# An antibody Fv against a bacterial hydrogenase expression/formation protein

A tryptophan, set where a short loop ran into a helix, was the most distinctive residue of this site on the target, a bacterial hydrogenase expression/formation protein. An aspartate flanked it on each side, and nearby helices presented a mixture of aliphatic, polar and charged side chains. The binder was an antibody Fv with a heavy chain (HC) and a light chain (LC). All complexes were modeled, and the binding outcomes were predicted from them rather than measured.

Target sequence: MAELIDRLTEQLGYPLLDQSSFDEFIQDQPFSVLFFTEDPARFPESLDVAVILPELLKQFPQLTPAVISREAERSLQGRYNFTVWPTLVLLKQGRYLGAISKVQDWDLYLRDIESLLQREPTRNPGIGIPVVVNPQQTQPCG

Starting design: VH: QITLKESGPTLVKPTQTLTLTCTFSGFSLSTTLVLLSWIRQPPGKALEWLASIFGRDYKLYNPSLKSRLTVTKDTSKNQVVLTMTNMDPVDTATYYCARGKLFTIDYWGQGTLVTVSS VL: DIQMTQSPSSLSTSVGDRVTITCRASQDIYIKLAWYQQKPGKAPKLLIYDATSLQSGVASRFSGSGSGTDFTFTISSLQPEDVATYFCQQALELPLTFGQGTKLEIK

Folding the sequences together gives this model.
């Protein structure tokens, strides 16, 4: 079952991140995409994303992928405040750009990733609702 | 109801260019994880993947035939067109237009036999 | 490229018999294998995807098993309408690659 996810780390060389390796990895990358899978027996769409992710990333060579270990998912899930799986979290130099949850249409993946790559990073959404920050805006929050 | 239908010439002379059109209905190429593929089957031989188109306009081609293949689409007509240059008698085959979810083919067109001969 | 090899290339057996066809991938394809039935002059029909999952509308006498590199397709009790060529396809990556087929006939 999880063997398709293991393909990413064991055959394609994607890092498998735990709590001890996570922060260093995301700081070292200009852009990273983090794959949160949960238990594929309970969340079978994670296997579909595991198949398409390598093909999707051919369109975005600037993204460095990584898979989140099952042990680290609980602690890291809260940092990015998502409750659906699978989820791809995009970061710029370790700072949050956004997330894409569930299996999406191919065109939506491409549009959303392209949009997130152009975005200025924001605070992690661990408390509160994620916000989209337009880098051209300097308006104060009320 | 999902349908796919291939159309184009059934006889082509060596060196000529083959143009086949796939007209489809019941789905969109932007549907989640959907690919449209061209696959051929020479008489008595295994199926051979030629090309796929997915998403907005991303195309992949069989590396052994890449220099001879072009896939284009006309979303206003629900059509995908295969062009294959420099045809040879060994290219005689039934050509299929097929839909897949991910890389599993779940719907096939009826196929069109293309004979390449002098 | 992932190469798919089927065995046997042809098989002749009787109505009611159990039929077994095998497919081997040149590298690990996990569960990403499909089985097709192709009758003469017709397009292939998907029977089984992800090695073991039966496509909607396909008779329960058809089944698949295996993972990794070795896969088996089974017809539990052969029916006259099952005369066809059967082939496998790896569905893990492009290029899509297919087994050469097994021609099934009735004695």
């Amino acid at each position: 079952m999880a063997e398709l996810i293991d393909r990413l780390t064991e055959q394609l060389g994607y890092p498998l991140l735990d709590q001890s390796s996570f922060d260093e990895f995301i700081q070292d990358q200009p852009f990273s995409v983090l794959f949160f899978t949960e238990d594929p027996a309970r969340f079978p769409e994670s296997l579909d994303v595991a198949v398409i992710l390598p093909e999707l990333l051919k369109q975005f060579p600037q993204l460095t992928p990584a898979v989140i270990s099952r042990e680290a998912e609980r602690s890291l899930q809260g940092r990015y405040n998502f409750t659906v799986w699978p989820t791809l979290v995009l970061l710029k130099q370790g700072r949050y750009l956004g997330a894409i949850s569930k299996v999406q249409d191919w065109d939506l993946y491409l549009r959303d990733i392209e949009s997130l790559l152009q975005r200025e990073p924001t605070r992690n959404p661990g408390i509160g609702i994620p916000v989209v920050v337009n880098p051209q805006q300097t308006q104060p929050c009320g | 109801q999902i349908t796919l239908k291939e159309s184009g010439p059934t006889l082509v002379k060596p060196t000529q260019t083959l143009t086949l059109t796939c007209t489809f209905s019941g789905f969109s190429l932007s549907t989640t994880l959907v690919l449209l593929s061209w696959i051929r089957q020479p008489p008595g031989k295994a199926l051979e993947w030629l090309a796929s188109i997915f998403g907005r306009d991303y195309k992949l081609y069989n590396p052994s035939l890449k220099s001879r293949l072009t896939v284009t689409k006309d979303t206003s007509k629900n059509q995908v067109v295969l062009t294959m240059t420099n045809m040879d008698p060994v290219d005689t085959a039934t050509y299929y237009c097929a839909r897949g979810k991910l890389f599993t083919i779940d719907y096939w067109g009826q196929g069109t036999l293309v004979t390449v001969s002098s | 490229d992932i190469q798919m090899t089927q065995s046997p290339s042809s098989l002749s057996t009787s109505v009611g018999d159990r039929v077994t066809i095998t497919c081997r991938a040149s590298q690990d394809i996990y569960i990403k294998l499909a089985w097709y039935q192709q009758k003469p002059g017709k397009a292939p029909k998907l029977l089984i995807y992800d090695a073991t999952s039966l496509q909607s509308g396909v008779a329960s006498r058809f089944s698949g098993s295996g993972s990794g590199t070795d896969f088996t397709f089974t017809i539990s009790s052969l029916q006259p309408e099952d005369v066809a060529t059967y082939f496998c396809q790896q569905a893990l990556e492009l290029p899509l690659t297919f087994g050469q087929g097994t021609k099934l006939e009735i004695k």

Numbering ran sequentially along each chain, without an antibody scheme. Binder residues carry the prefix HC or LC, and numbered residues without one belong to the target.

In the starting model, CDR-H1 lay along the loop from Val103 to Asp105, and CDR-H2 met Trp106 and Asp107. CDR-H3 covered the helical residues Asp48, Val51, Ile52 and Glu55, while the LC faced the target's N-terminal helix. Each round mutated the best design so far and was judged against it.

## CDR-H1 and CDR-H2

Round 1 put proline in place of HC Leu33, and predicted binding was reduced. The leucine had rested against Asp48, Ile52 and Val103. The variant could not be placed on the target with confidence, so its contacts were unknown. Proline has less reach than leucine and restricts the backbone, and either property could have unsettled the loop.

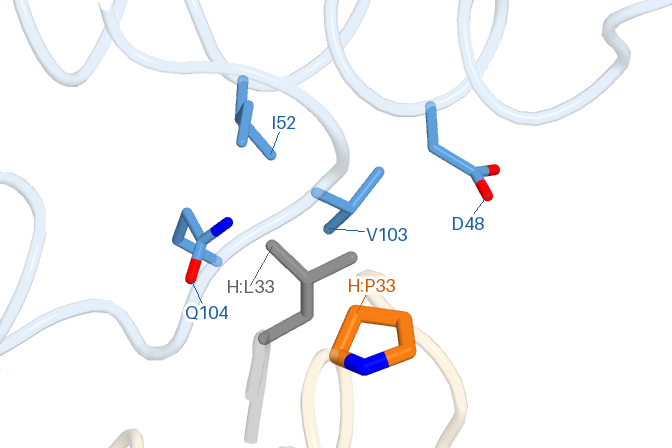
Proline (orange) in place of HC Leu33 (gray), with target residues Asp48, Ile52, Val103 and Gln104 in blue. Here and below, any dashes link polar atoms that lie close in one sampled model; a bond that most other predictions lack is treated as absent in the text.

In round 2, the variant with serine in place of HC Leu33 was predicted to bind worse. It also lacked a reliable modeled position. A small polar side chain was probably a poor partner for the hydrocarbon surfaces of Ile52 and Val103.

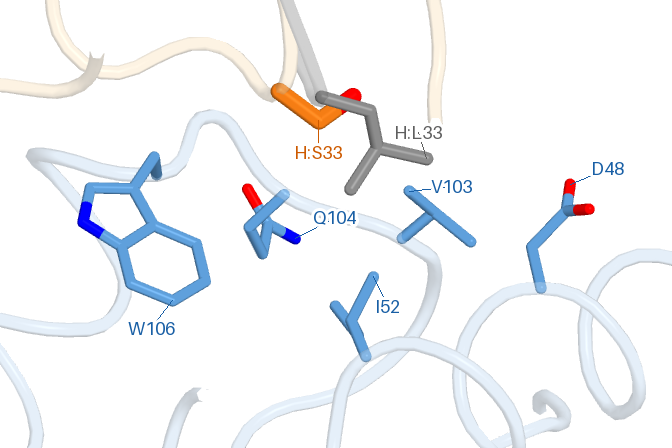
Serine in place of HC Leu33, laid onto the earlier design's pose beside Asp48, Ile52, Val103 and Trp106.

With valine in place of HC Leu33 in round 3, computed binding went down. No dependable complex emerged, even though valine preserved the nonpolar character of the position. It is one carbon shorter than leucine and branches next to the backbone, which suggested that reach and shape mattered as well as hydrophobicity.

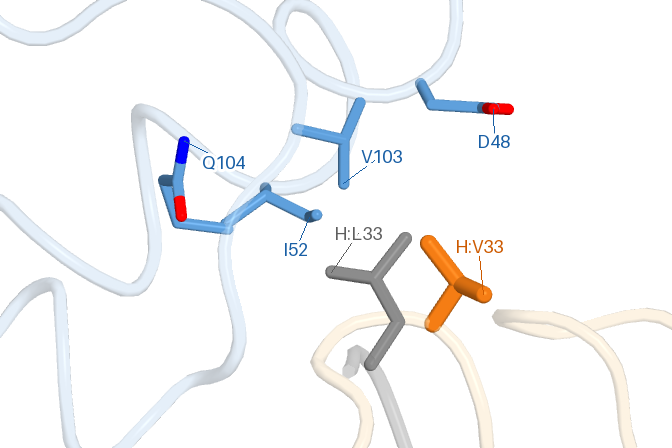
Valine in place of HC Leu33, with Asp48, Ile52, Val103 and Gln104.

Round 4 introduced leucine in place of HC Tyr58, and the binder's predicted hold was looser. The tyrosine had lain against Gln59 and Leu110, whereas the variant's placement was uncertain. Leucine offers neither a flat ring nor a hydroxyl, and this mutation could not separate the two losses. The starting design remained the best so far.

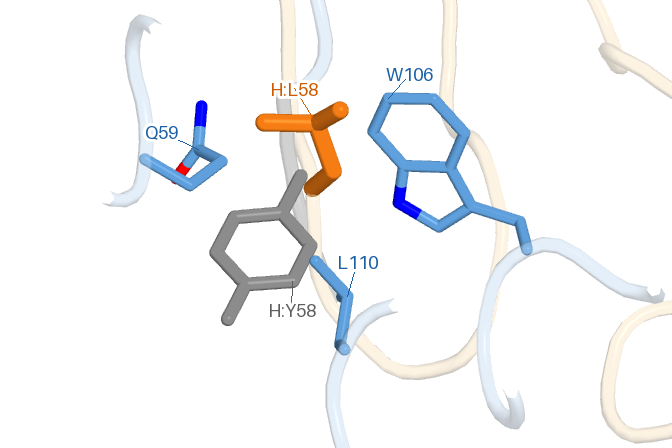
Leucine in place of HC Tyr58, overlaid on the earlier design's pose near Gln59, Trp106 and Leu110.

After round 5 put serine in place of HC Thr32, predicted binding improved. Threonine had pressed against Val103, Gln104 and Asp105, with both backbone and side-chain hydrogen bonding to Asp105. Serine gave up the packing but kept the bonds, and elsewhere HC Tyr58 gained a hydrogen bond to Gln59. Removing the branch next to the backbone may have let the HC settle more comfortably. The serine was carried forward.

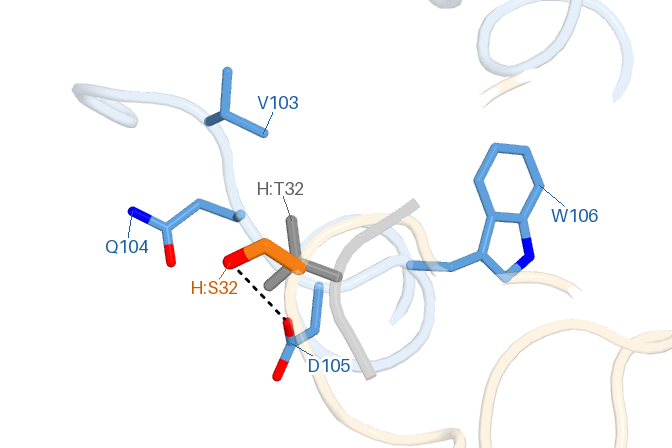
Serine in place of HC Thr32, with Val103, Gln104, Asp105 and Trp106.

## CDR-L1 and the N-terminal helix

In round 6, the variant with proline in place of LC Lys32 was predicted to bind far worse. The lysine had leaned on Leu4, presumably through the hydrocarbon part of its long side chain. The proline variant gave no trustworthy arrangement to inspect. Lost packing and a distorted CDR-L1 backbone were both plausible causes.

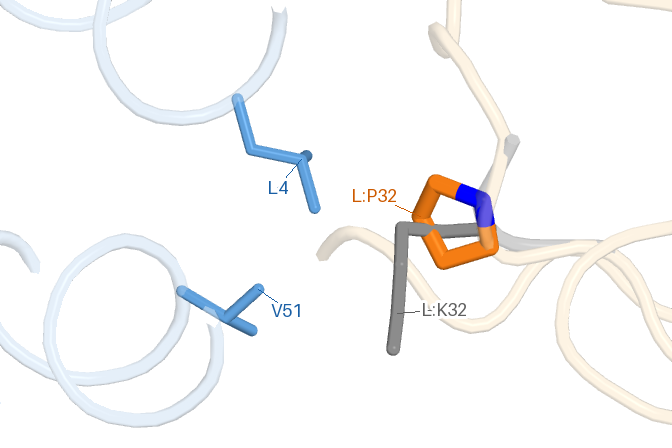
Proline in place of LC Lys32, laid onto the earlier design's pose with Leu4 and Val51.

With glutamate in place of LC Tyr30 in round 7, computed binding went down sharply. In the best design so far, the tyrosine spanned Glu3, Leu4, Arg7 and Gln11 and formed a hydrogen bond to Gln11. The variant's binding mode was unresolved. Glutamate could in principle have paired with Arg7, but it lacked the ring's broad surface and may have been repelled by Glu3. Neither LC mutation was kept.

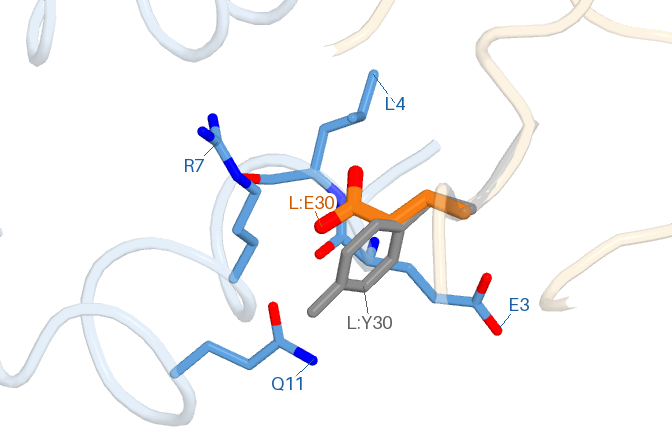
Glutamate in place of LC Tyr30, overlaid on the earlier design's pose beside Glu3, Leu4, Arg7 and Gln11.

## The Ile52 patch and the CDR-L3 edge

Round 8 combined methionine in place of HC Leu33 with histidine in place of LC Leu94, and the predicted hold was about the same. HC Leu33 had touched Ile52 and Val103, while methionine met Ile52, Asp105, Trp106 and Tyr109. LC Leu94 had only grazed Glu55, and histidine formed a hydrogen bond to it.

Elsewhere, HC Phe54 gained packing against Leu110 and HC Phe103 against Glu55. However, HC Ser32 lost its backbone hydrogen bond to Asp105, and HC Tyr58 lost both its bond to Gln59 and its contact with Trp106. The gains and losses apparently balanced. Methionine, long and nonpolar like leucine, seemed tolerable in this pairing, but neither mutation was carried forward.

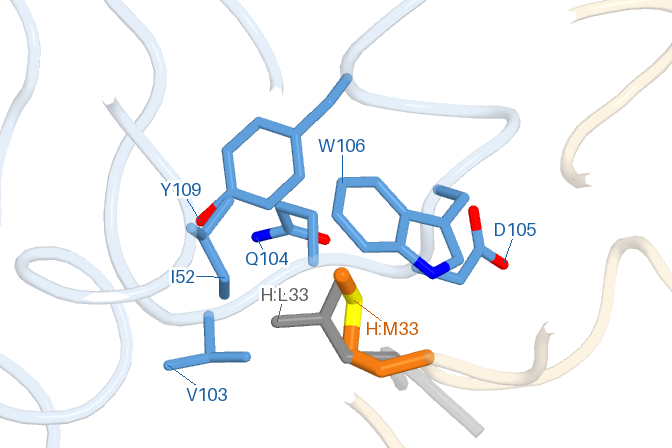
Methionine in place of HC Leu33, with Ile52, Val103, Asp105, Trp106 and Tyr109.

After round 9 put alanine in place of HC Leu33, predicted binding was greatly reduced. Leucine had bridged Ile52 and Val103, and the alanine variant found no convincing seat on the target. A lone methyl group probably left that space unfilled, in keeping with the results for the other short side chains.

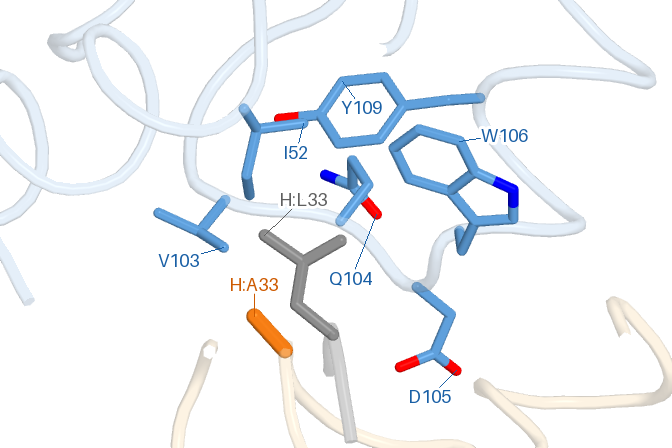
Alanine in place of HC Leu33, with Ile52, Val103, Trp106 and Tyr109.

In round 10, the variant with alanine in place of HC Arg56 and glycine in place of LC Leu92 was predicted to bind far worse. The arginine had lain against Asp107 and made a backbone hydrogen bond to it, while the leucine had rested on Arg7. The new complex was too uncertain to read. Both mutations removed side-chain surface, in separate parts of the interface, so the loss could not be assigned to either.

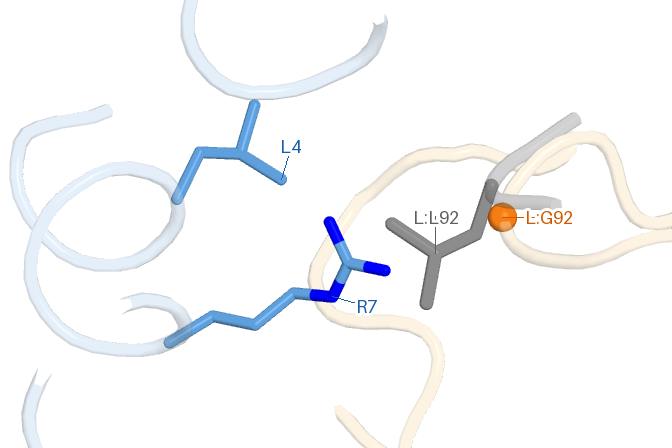
Glycine in place of LC Leu92, laid onto the earlier design's pose near Leu4 and Arg7.

With threonine in place of LC Leu92 in round 11, computed binding fell steeply. Again no reliable placement emerged, but this time the position had been changed alone. Arginine has a hydrocarbon stem beneath its charged tip, and leucine probably covered that part of Arg7 better than a short polar residue could. LC Leu92 stayed.

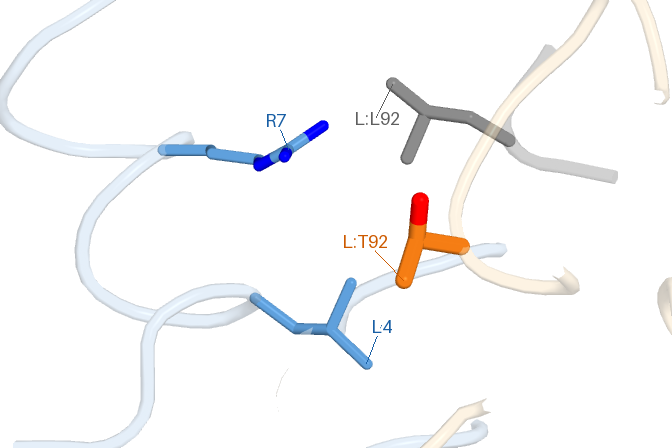
Threonine in place of LC Leu92, with Leu4 and Arg7.

## The HC loops around Trp106

Round 12 introduced glutamine in place of HC Phe54, and the predicted hold was much looser. The phenyl ring had sat against Ile52 and Trp106, whereas the variant could not be positioned with any certainty. A polar amide is costly to bury without hydrogen-bond partners, which likely made it unsuitable for this nonpolar surface.

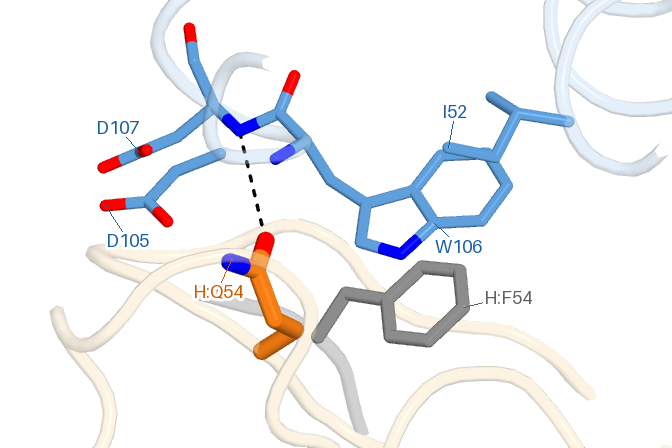
Glutamine in place of HC Phe54, with Ile52, Asp105, Trp106 and Asp107.

After round 13 put threonine in place of HC Ser32 and arginine in place of HC Leu33, predicted binding was greatly reduced. Serine had bonded to Asp105 and leucine had touched Ile52 and Val103, but no dependable model showed what replaced those contacts. Threonine had already ranked below serine, and arginine brought a charge to a largely nonpolar patch. Both may have contributed, and the round 5 design remained the best so far.

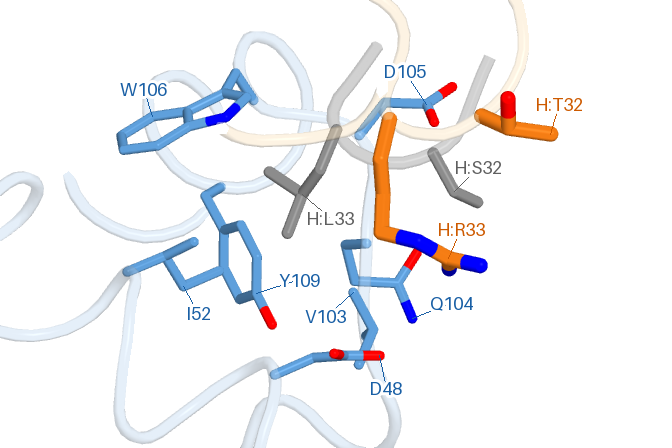
Arginine in place of HC Leu33 and threonine in place of HC Ser32, with Asp48, Ile52, Val103, Asp105 and Trp106.

In round 14, the variant with methionine in place of HC Phe54 and lysine in place of HC Arg56 was predicted to bind far better. Methionine kept the contact with Trp106 but not the one with Ile52. Lysine kept the backbone hydrogen bond to Asp107 without arginine's packing against it. These contacts did not explain so large a gain. The pair preserved a nonpolar residue and a positive charge, perhaps in more adaptable shapes, though neither mutation could be credited alone. Both were carried forward.

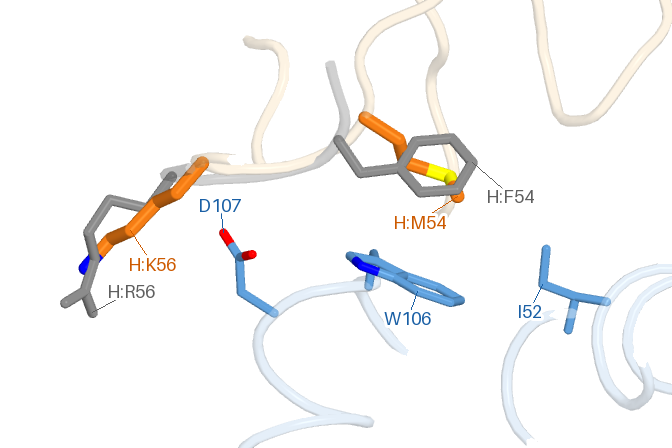
Methionine in place of HC Phe54 and lysine in place of HC Arg56, with Ile52, Trp106 and Asp107.

With leucine in place of HC Thr31 and tyrosine in place of HC Ser32 in round 15, computed binding went up. HC residue 31 only brushed Asp105, both before and after. Serine had by then held just its backbone hydrogen bond to Asp105. Tyrosine retained it, lay against Val103, reached Asp48 with a hydrogen bond, and added a backbone-to-backbone bond with Trp106.

The contacts pointed toward the tyrosine, although no variant isolated it. They also suggested that threonine's earlier disadvantage had been a matter of shape, since a much larger residue fitted here. Both mutations were kept.

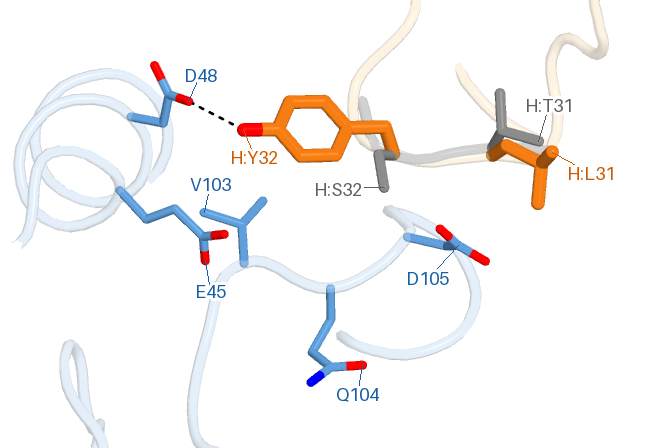
Tyrosine in place of HC Ser32 and leucine in place of HC Thr31, with Glu45, Asp48, Val103 and Asp105.

Round 16 put phenylalanine in place of both HC Tyr32 and HC Tyr58, and the predicted hold was much looser. HC Phe32 kept the backbone bond to Asp105 but lost the bonds to Asp48 and Trp106 and the contact with Val103. HC Phe58 still rested on Gln59 and Trp106, but lacked the tyrosine's hydrogen bonds to Glu55 and Gln59. Only the hydroxyl groups had been removed, so at least one appeared important, perhaps for positioning its loop as well as for bonding. Neither mutation was kept.

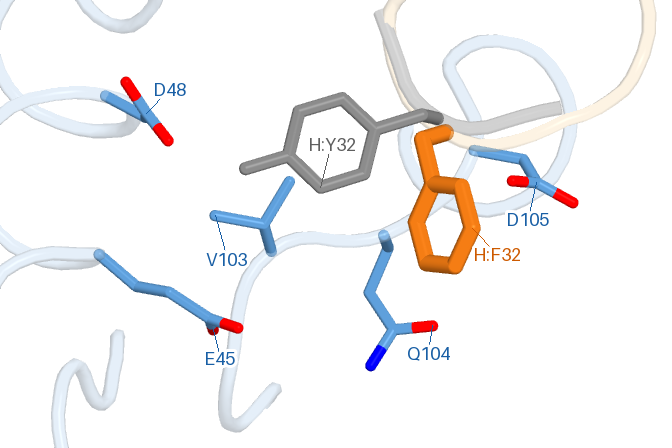
Phenylalanine in place of HC Tyr32, with Glu45, Asp48, Val103 and Asp105.

## The whole interface

The best design overall came from round 15. Its modeled interface was confident, and it was predicted to bind far better than the start, from which it differed by carrying HC Leu31, HC Tyr32, HC Met54 and HC Lys56.

Final design: VH: QITLKESGPTLVKPTQTLTLTCTFSGFSLSLYLVLLSWIRQPPGKALEWLASIMGKDYKLYNPSLKSRLTVTKDTSKNQVVLTMTNMDPVDTATYYCARGKLFTIDYWGQGTLVTVSS VL: DIQMTQSPSSLSTSVGDRVTITCRASQDIYIKLAWYQQKPGKAPKLLIYDATSLQSGVASRFSGSGSGTDFTFTISSLQPEDVATYFCQQALELPLTFGQGTKLEIK

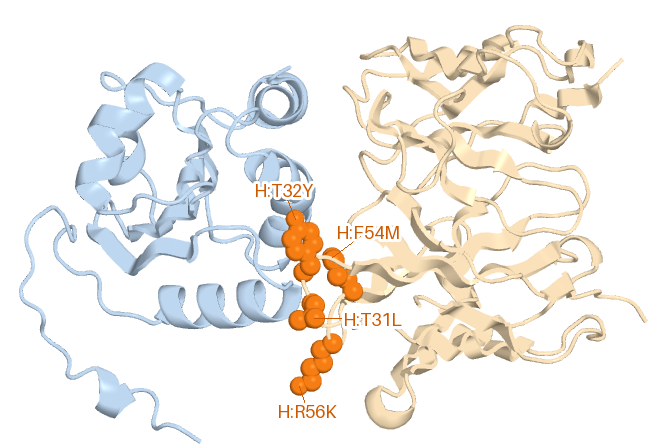
The whole final complex, with the target pale blue, the binder pale orange and the side chains that differ from the start as orange spheres.

The predictions favored a nonpolar center with enough reach. HC Leu33 met Ile52, Val103, Trp106 and Tyr109 in the final model. HC Met54 lay against Trp106 and was favored together with HC Lys56 beside Asp107. HC Leu102 and HC Phe103 covered the helix around Val51, although neither was varied.

Around that center, the predictions favored tyrosines that both packed and formed hydrogen bonds, with HC Tyr32 reaching Asp48 and HC Tyr58 reaching Glu55 and Gln59. Along the N-terminal helix, they favored the ring of LC Tyr30, the long chain of LC Lys32 on Leu4, and LC Leu92 on Arg7, where the untested LC Glu93 also made a salt bridge.

The predictions argued against short residues, and probably charged ones, at HC position 33, and against proline there or at LC position 32. They also disfavored trading the packing surfaces at HC position 54 and LC positions 30 and 92 for smaller polar groups, replacing the HC Tyr58 ring with leucine, and removing the hydroxyls of HC Tyr32 and HC Tyr58 together.